Researcher: The target is an ester cyclase from Actinomycetes: MRPAQNRGGEVVARVIEGVWNSGRVDDLDLLLAAGYVRHGRDSSTSADAVKESVLLTRRAFPDLHTTIRHLVCDGDLVATHWRSVGTHRGDFHDLPVTGRTVEITGMTFSRLSGDRIAEEWESWDHRDLFASLGVVNLWEA

The starting design is a 66-residue minibinder: GRRLLFSKEFDSQKELLKYAKKNRKMFKKMIKEDYFADADGELGRVALTMIEDENGKWALMLFKNE

Predicted structure:
Amino acid sequence: MRPAQNRGGEVVARVIEGVWNSGRVDDLDLLLAAGYVRHGRDSSTSADAVKESVLLTRRAFPDLHTTIRHLVCDGDLVATHWRSVGTHRGDFHDLPVTGRTVEITGMTFSRLSGDRIAEEWESWDHRDLFASLGVVNLWEA
Amino acid sequence: GRRLLFSKEFDSQKELLKYAKKNRKMFKKMIKEDYFADADGELGRVALTMIEDENGKWALMLFKNE
Repeated sequence: MRPAQNRGGEVVARVIEGVWNSGRVDDLDLLLAAGYVRHGRDSSTSADAVKESVLLTRRAFPDLHTTIRHLVCDGDLVATHWRSVGTHRGDFHDLPVTGRTVEITGMTFSRLSGDRIAEEWESWDHRDLFASLGVVNLWEA
Repeated sequence: GRRLLFSKEFDSQKELLKYAKKNRKMFKKMIKEDYFADADGELGRVALTMIEDENGKWALMLFKNE
């Protein structure tokens, strides 16, 4: 990441390539700080929960691959615009296997403490994922 | 959690939609009754959905979120 003179951009890229793209979840033990927290829309999760999410997601989408579209560093904060592509080949929320390829984009802010990520905020559209899998709601209460 | 309350497979979307239309009152009753039964301690959403699987079969599914 040439515009990223900050070591933080390198740490974020290593999480994406090593953990998400390769499934090496134990790399998080070296890349995340003690007390790590990730904030989503309605909840916060721990490092162990992230490991579980990676394993579950890669089981459902074995060819999952995430690329960085844009990355910006300012001090200890890294903003990442990412894109993930995968094909639905395994169990995912009780849905029958669809075989569909999905593409999702999102944004994550990562706050560094030293050479480790201490806190993250992520945003992406979960409804877009289910629509891409072909889920159609006929009626809901 | 997400719970599956009903599932039925069809050979085509047309057959699925015909079944759903024919049984519309039954699904409305199931959604209403199940929603009330779960409302005491949790706020849930119930959805009747359809999806095509990798083999070209169609599933009509009723999910309860929670």

Where do they meet?

Modeller: The binder's second strand pairs through backbone hydrogen bonds with the target's terminal strand, V136 to A141. Its first helix covers target L138 and W139, while its second and third strands and the loop between them meet the target loop around P96. All structures and binding changes here are computed, with no measurement to confirm them.

Researcher: Does R24E/E54I weaken or strengthen the association?

Modeller: It is predicted to strengthen it, and both edits carry forward. On the helix, E24 reaches target W139, where arginine had no stable contact. Loop residue I54 keeps the backbone hydrogen bond to target V97 and extends its packing from V97 and T98 to G99. An uncharged side chain may suit that loop better, but either edit could be responsible.

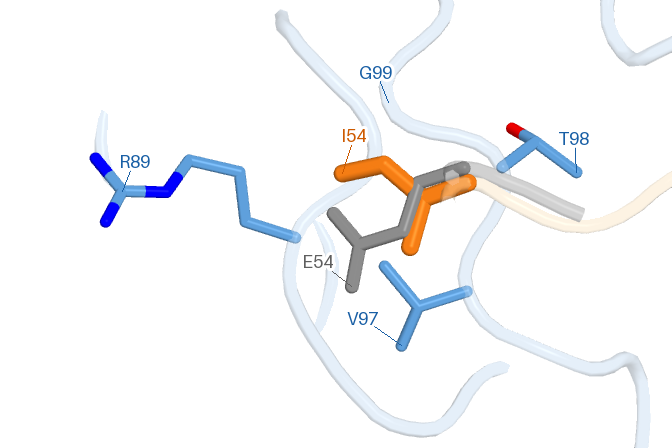
E54I beside target V97, T98 and G99, with the old side chain gray, the new one orange and target residues blue. Dashes in these pictures mark polar contacts in a single prediction; the text goes by what most predictions agree on, which may be fewer bonds.

Researcher: True or false: L48S/I51Y would favor binding over the best design so far.

Modeller: False; predicted binding is far worse. Both positions lie on the second strand, where L48 rests against target W139 and I51 against L95, P96, T98, G134 and V135. The mutant cannot be placed reliably, so its contacts are unknown. Serine may remove needed hydrophobic surface, or tyrosine may crowd the site.

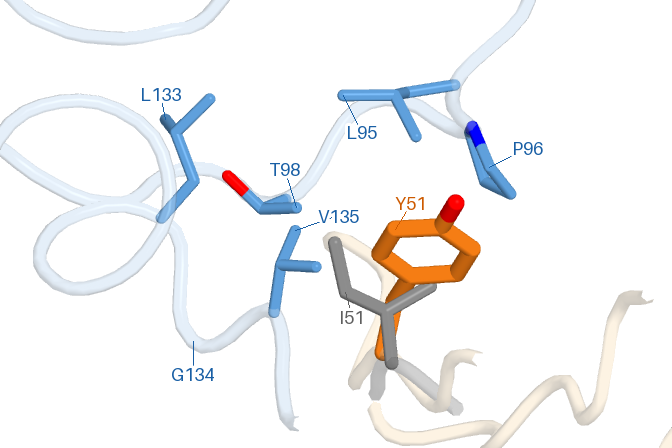
I51Y among target L95, P96, T98, G134 and V135.

Researcher: Is K28F/T49L/F63Q predicted to strengthen or weaken binding?

Modeller: Neither; predicted binding stays about the same. Helix residue F28 meets target W139 as lysine did, and strand residue L49 keeps target V135 but loses N137. On the third strand, Q63 trades packing against target L95 for a hydrogen bond to the H93 backbone. Gains and losses may cancel.

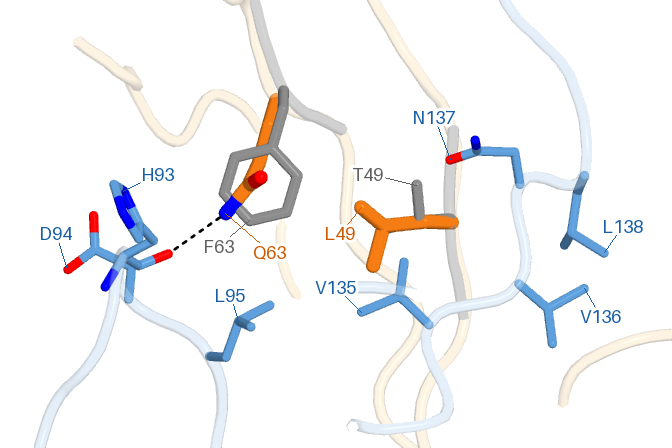
T49L/F63Q with target H93, L95, V135 and N137.

Researcher: After V46W/M61V, does the binder attach better?

Modeller: No, modelled attachment is about as before. Strand position 46 bonds to target A141 through its backbone, which tryptophan does too. The shorter V61 loses methionine's contacts with target L95 and P96, suggesting that these are dispensable.

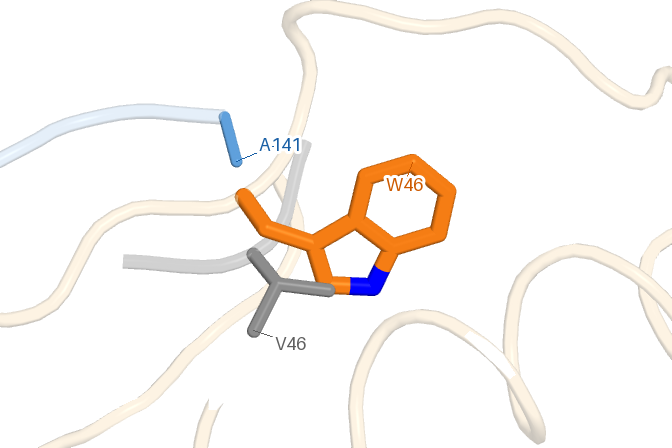
V46W beside target A141.

Researcher: Any binding penalty from M61Q?

Modeller: None; it brings a predicted gain and is kept. This third-strand residue gives up packing against target L95 and P96 and hydrogen bonds to the D94 backbone, while binder A59 now meets P96. Glutamine probably fits because it combines methionine's reach with an amide that can satisfy exposed loop backbone.

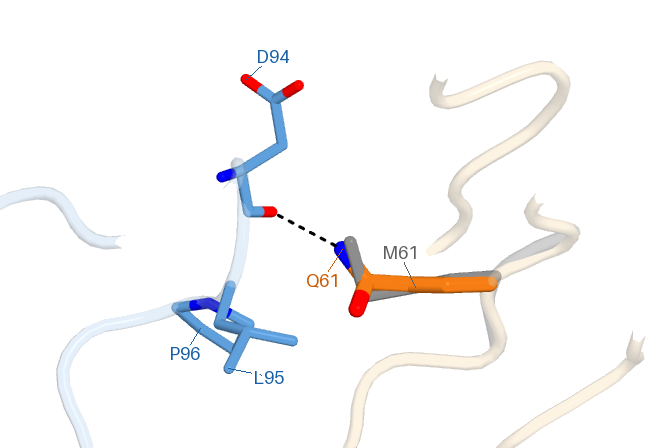
M61Q beside target D94, L95 and P96.

Researcher: Is L16A/I31A/F63Y beneficial, detrimental or neutral?

Modeller: Neutral, by prediction. On the helix, A16 loses a marginal contact with target L138, and A31 leaves W139 and only grazes A141. Y63 retains target L95 and adds hydrogen bonds to the H93 and D94 backbone, perhaps offsetting the thinner helix packing.

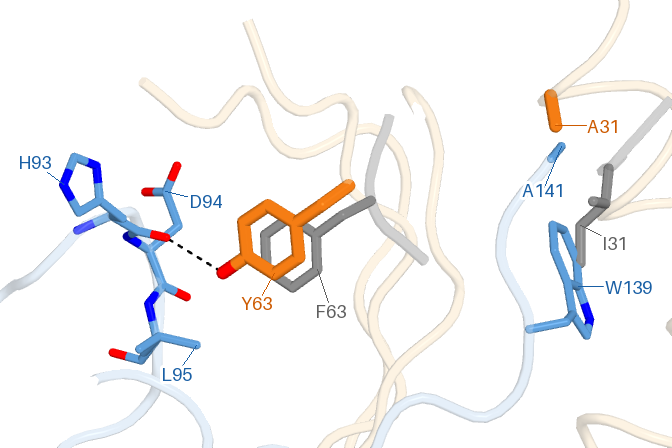
I31A/F63Y with target H93, D94, L95, W139 and A141.

Researcher: Does D40P weaken or strengthen the association?

Modeller: It does neither in the model. Proline restricts the backbone and removes a charge, but neither residue at this loop position makes lasting contact with the target.

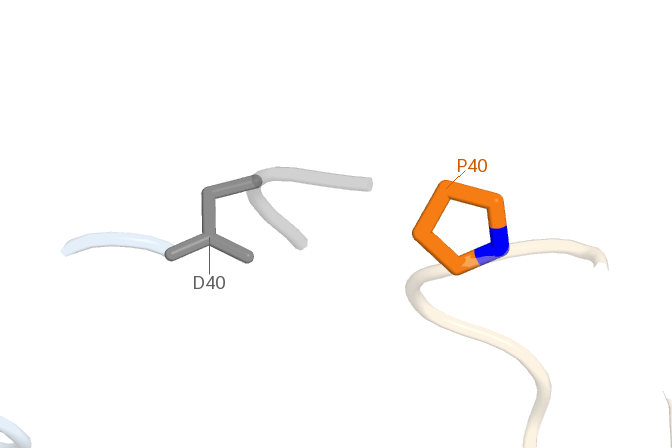
D40P, with the old binder overlaid on the new pose and no target residue near enough to draw.

Researcher: True or false: M50F would favor binding.

Modeller: False; expected binding is unaffected. On the second strand, phenylalanine keeps methionine's backbone bond to target V136 and its packing against V136 and L138. The ring seems to fit this hydrophobic patch without adding much.

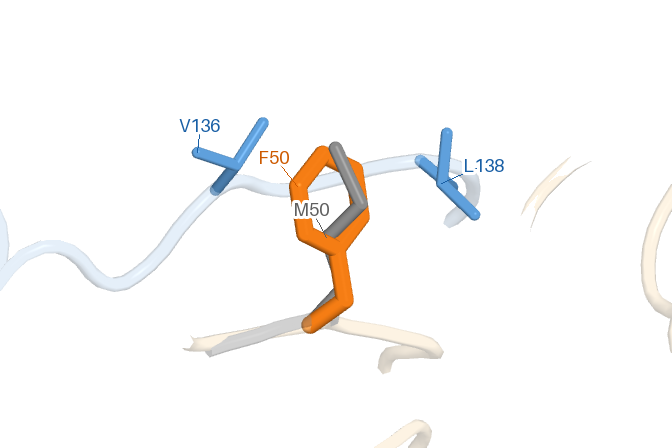
M50F beside target V136 and L138.

Researcher: Is G1Y/A20M predicted to strengthen or weaken binding?

Modeller: Neither; the prediction hardly moves. At the binder's tip, Y1 loses glycine's faint contact with target D42. Helix residue M20 only brushes target W139, as alanine did, so the added bulk apparently goes unused.

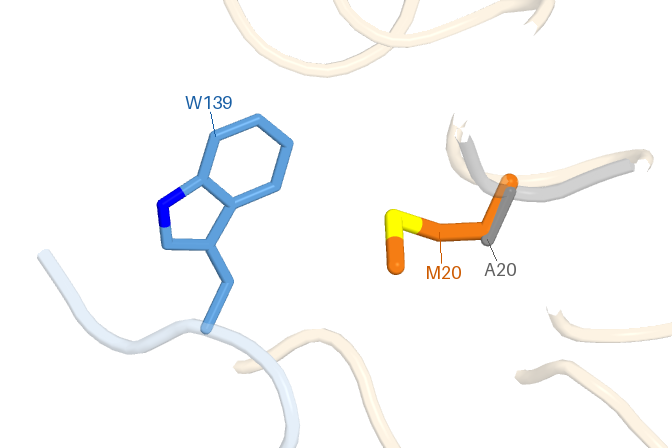
A20M beside target W139.

Researcher: Does the binder attach better after L43V/M50V/I54E?

Modeller: No, it is predicted to attach less well. Loop residue V43 loses a light touch on target A141, V50 stops packing against target V136 while keeping their backbone bond, and E54 loses target G99. The bond from binder V46 to target A141 also disappears. Shorter hydrophobic side chains or the restored charge could each contribute.

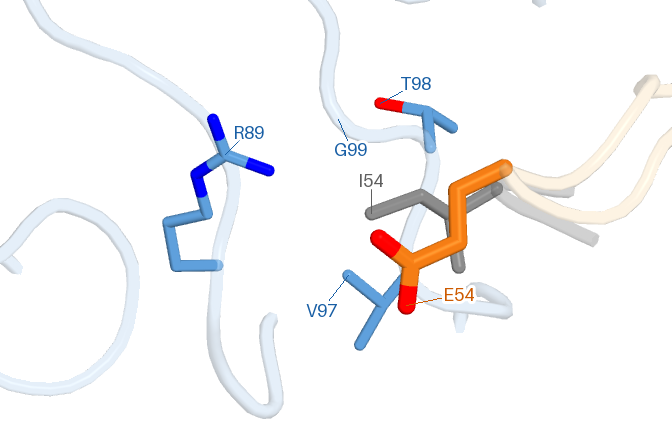
I54E beside target R89, V97, T98 and G99.

Researcher: Any penalty from D38E/R45W?

Modeller: None is predicted, and no bonus either. Loop position 38 stays clear of the target. On the second strand, R45 only skims target A141, and tryptophan skims E140 and A141, probably burying too little of its ring to matter.

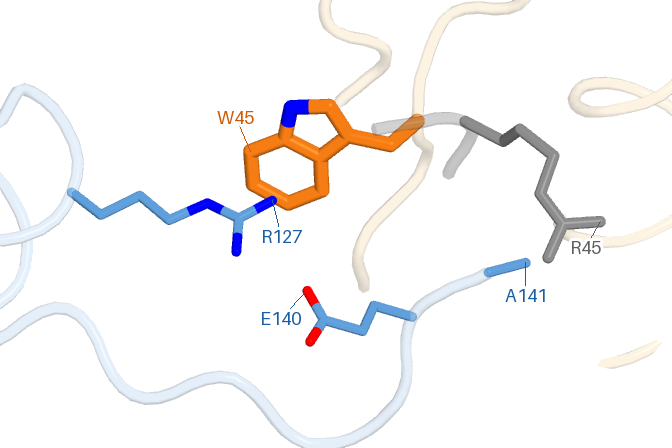
R45W with target R127, E140 and A141.

Researcher: Choose a label for F27W: beneficial, detrimental or neutral.

Modeller: Neutral, as computed. Helix residue F27 lies against target W139, whereas tryptophan hardly reaches it, and binder E24 loses its contact there too. A larger ring gives no closer fit.

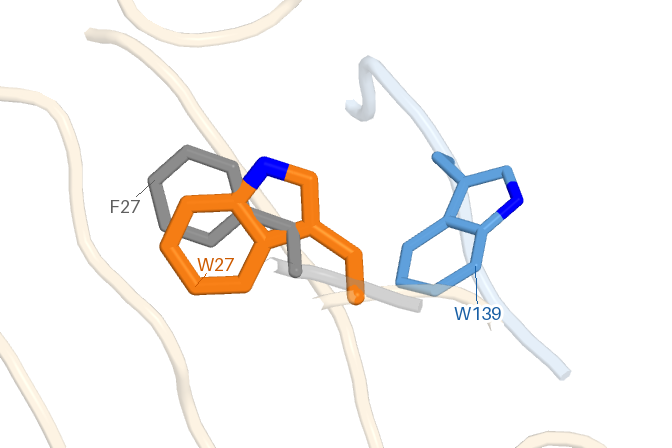
F27W beside target W139.

Researcher: Does E42W/A47Q/M50I weaken or strengthen the association?

Modeller: Neither, according to the prediction. Loop position 42 stays out of steady contact, and strand residue Q47 keeps only target N137 among alanine's glancing contacts. I50 packs against target L138 but no longer V136. Backbone bonds to target W139 and A141 also vanish, so the contacts do not readily explain the unchanged outcome.

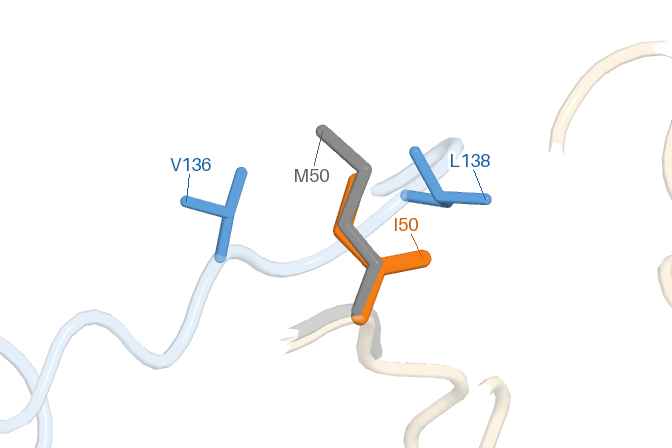
M50I beside target V136 and L138.

Researcher: True or false: R2I/E42W/D53W would favor binding.

Modeller: False; it is expected to disfavor it. First-strand position 2 shifts from target F130 to H93, W42 gains target R127, and second-strand W53 meets target P96 as aspartate did. Backbone bonds to target W139 and A141 are lost, but the previous mutant, also carrying E42W, tolerates that. This points tentatively to R2I or D53W, each replacing a charge with a hydrophobic group.

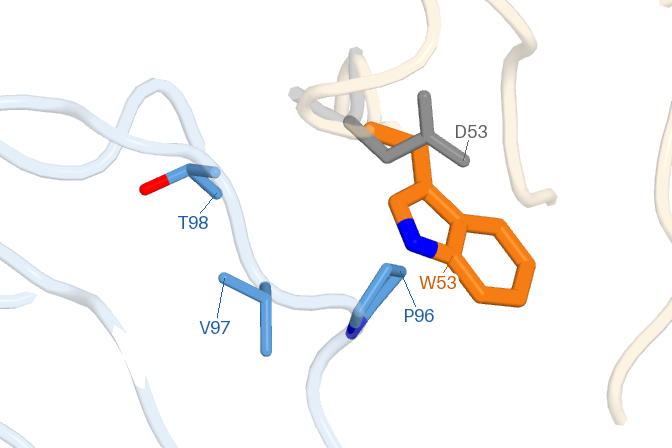
D53W beside target P96, V97 and T98.

Researcher: Is F36D/I54A predicted to strengthen or weaken binding?

Modeller: Neither; predicted binding is similar. Loop position 36 has no stable target contact either way. A54 keeps its backbone bond to target V97 but packs only against T98, losing V97 and G99. Avoiding glutamate here may therefore matter more than isoleucine's bulk.

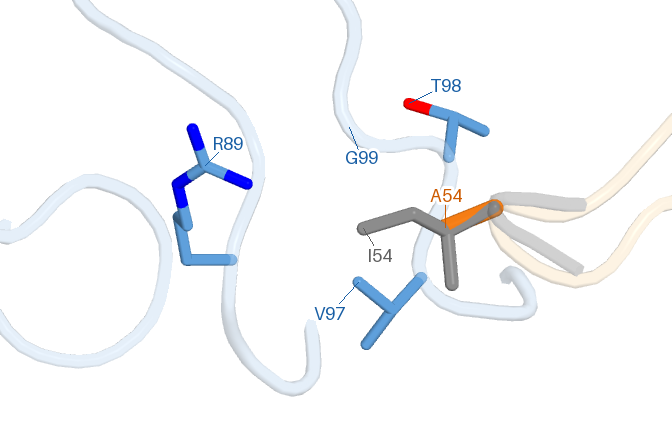
I54A beside target V97, T98 and G99.

Researcher: After D34N/F36D/D40P, does the binder attach better?

Modeller: Yes, modelled attachment improves, and all three edits are kept. Helix position 34 and loop position 36 remain off the interface, while P40 now brushes target D42. Binder E42 gains target R41, and binder K28 regains target W139. D40P alone and F36D alongside I54A are neutral, so D34N or the combination may reshape the loop, though the contacts cannot settle this.

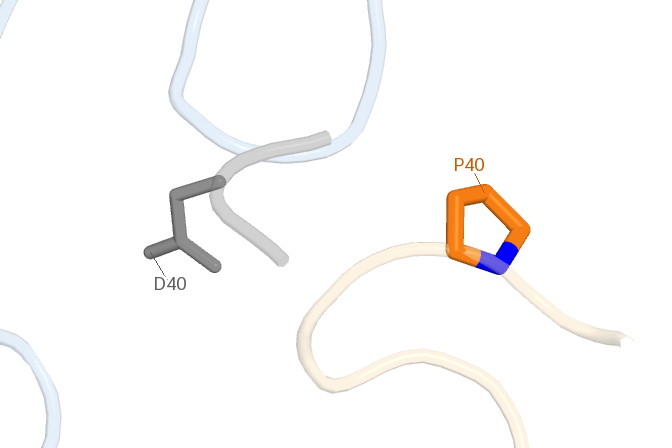
D40P, with the previous binder superimposed on the new pose and no target residue within drawing range.

Researcher: Any penalty from I31L?

Modeller: No predicted penalty, and no gain. Leucine on the helix keeps target W139 but loses isoleucine's contact with A141, which appears to matter little.

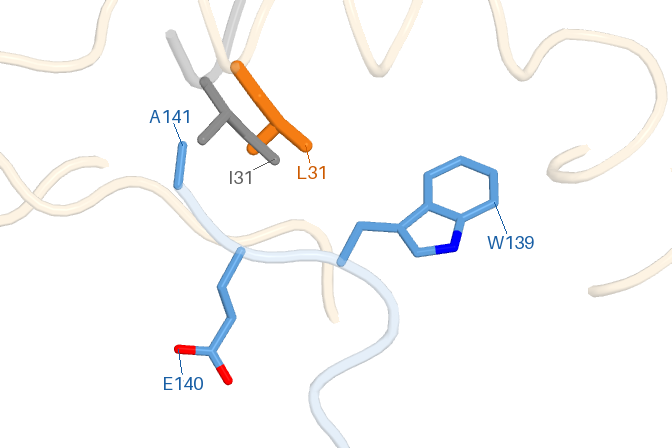
I31L with target W139, E140 and A141.

Researcher: Which design is best overall?

Modeller: The one carrying R24E/D34N/F36D/D40P/E54I/M61Q. It is predicted to bind far better than the start, with a confidently modelled interface: GRRLLFSKEFDSQKELLKYAKKNEKMFKKMIKENYDADAPGELGRVALTMIEDINGKWALQLFKNE

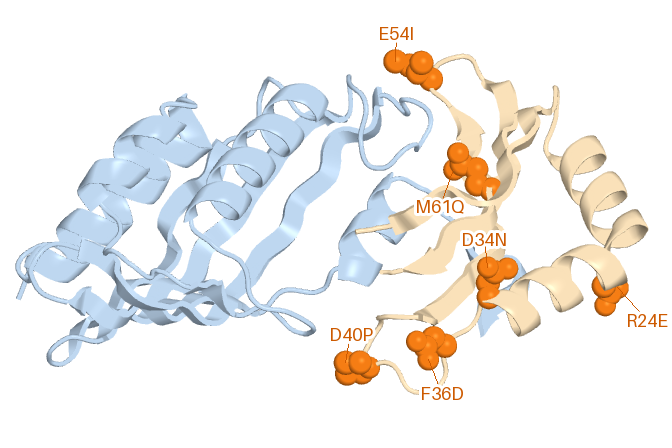
The final complex, with the target pale blue, the binder pale orange and side chains that differ from the start as orange spheres.

Researcher: What does this target want from a binder?

Modeller: The predictions favor a strand whose backbone at positions 46, 48 and 50 pairs with the target's terminal strand. Hydrophobic side chains surround that pairing: binder L17 and M50 on target L138, binder F27, I31 and L48 on target W139, and binder I51 between target P96 and V135. Position 50 also accepts phenylalanine.

Along the target loop, they favor glutamine at binder position 61, bonding to the target D94 backbone, and apparently an uncharged residue at 54. Binder N34, D36 and P40 are favored as a set.

Above all, the predictions argue against combining a small polar residue at 48 with a bulky aromatic at 51. They also disfavor L43V/M50V/I54E and R2I/E42W/D53W as groups, and simply adding large rings at the edge of the interface brings no predicted gain.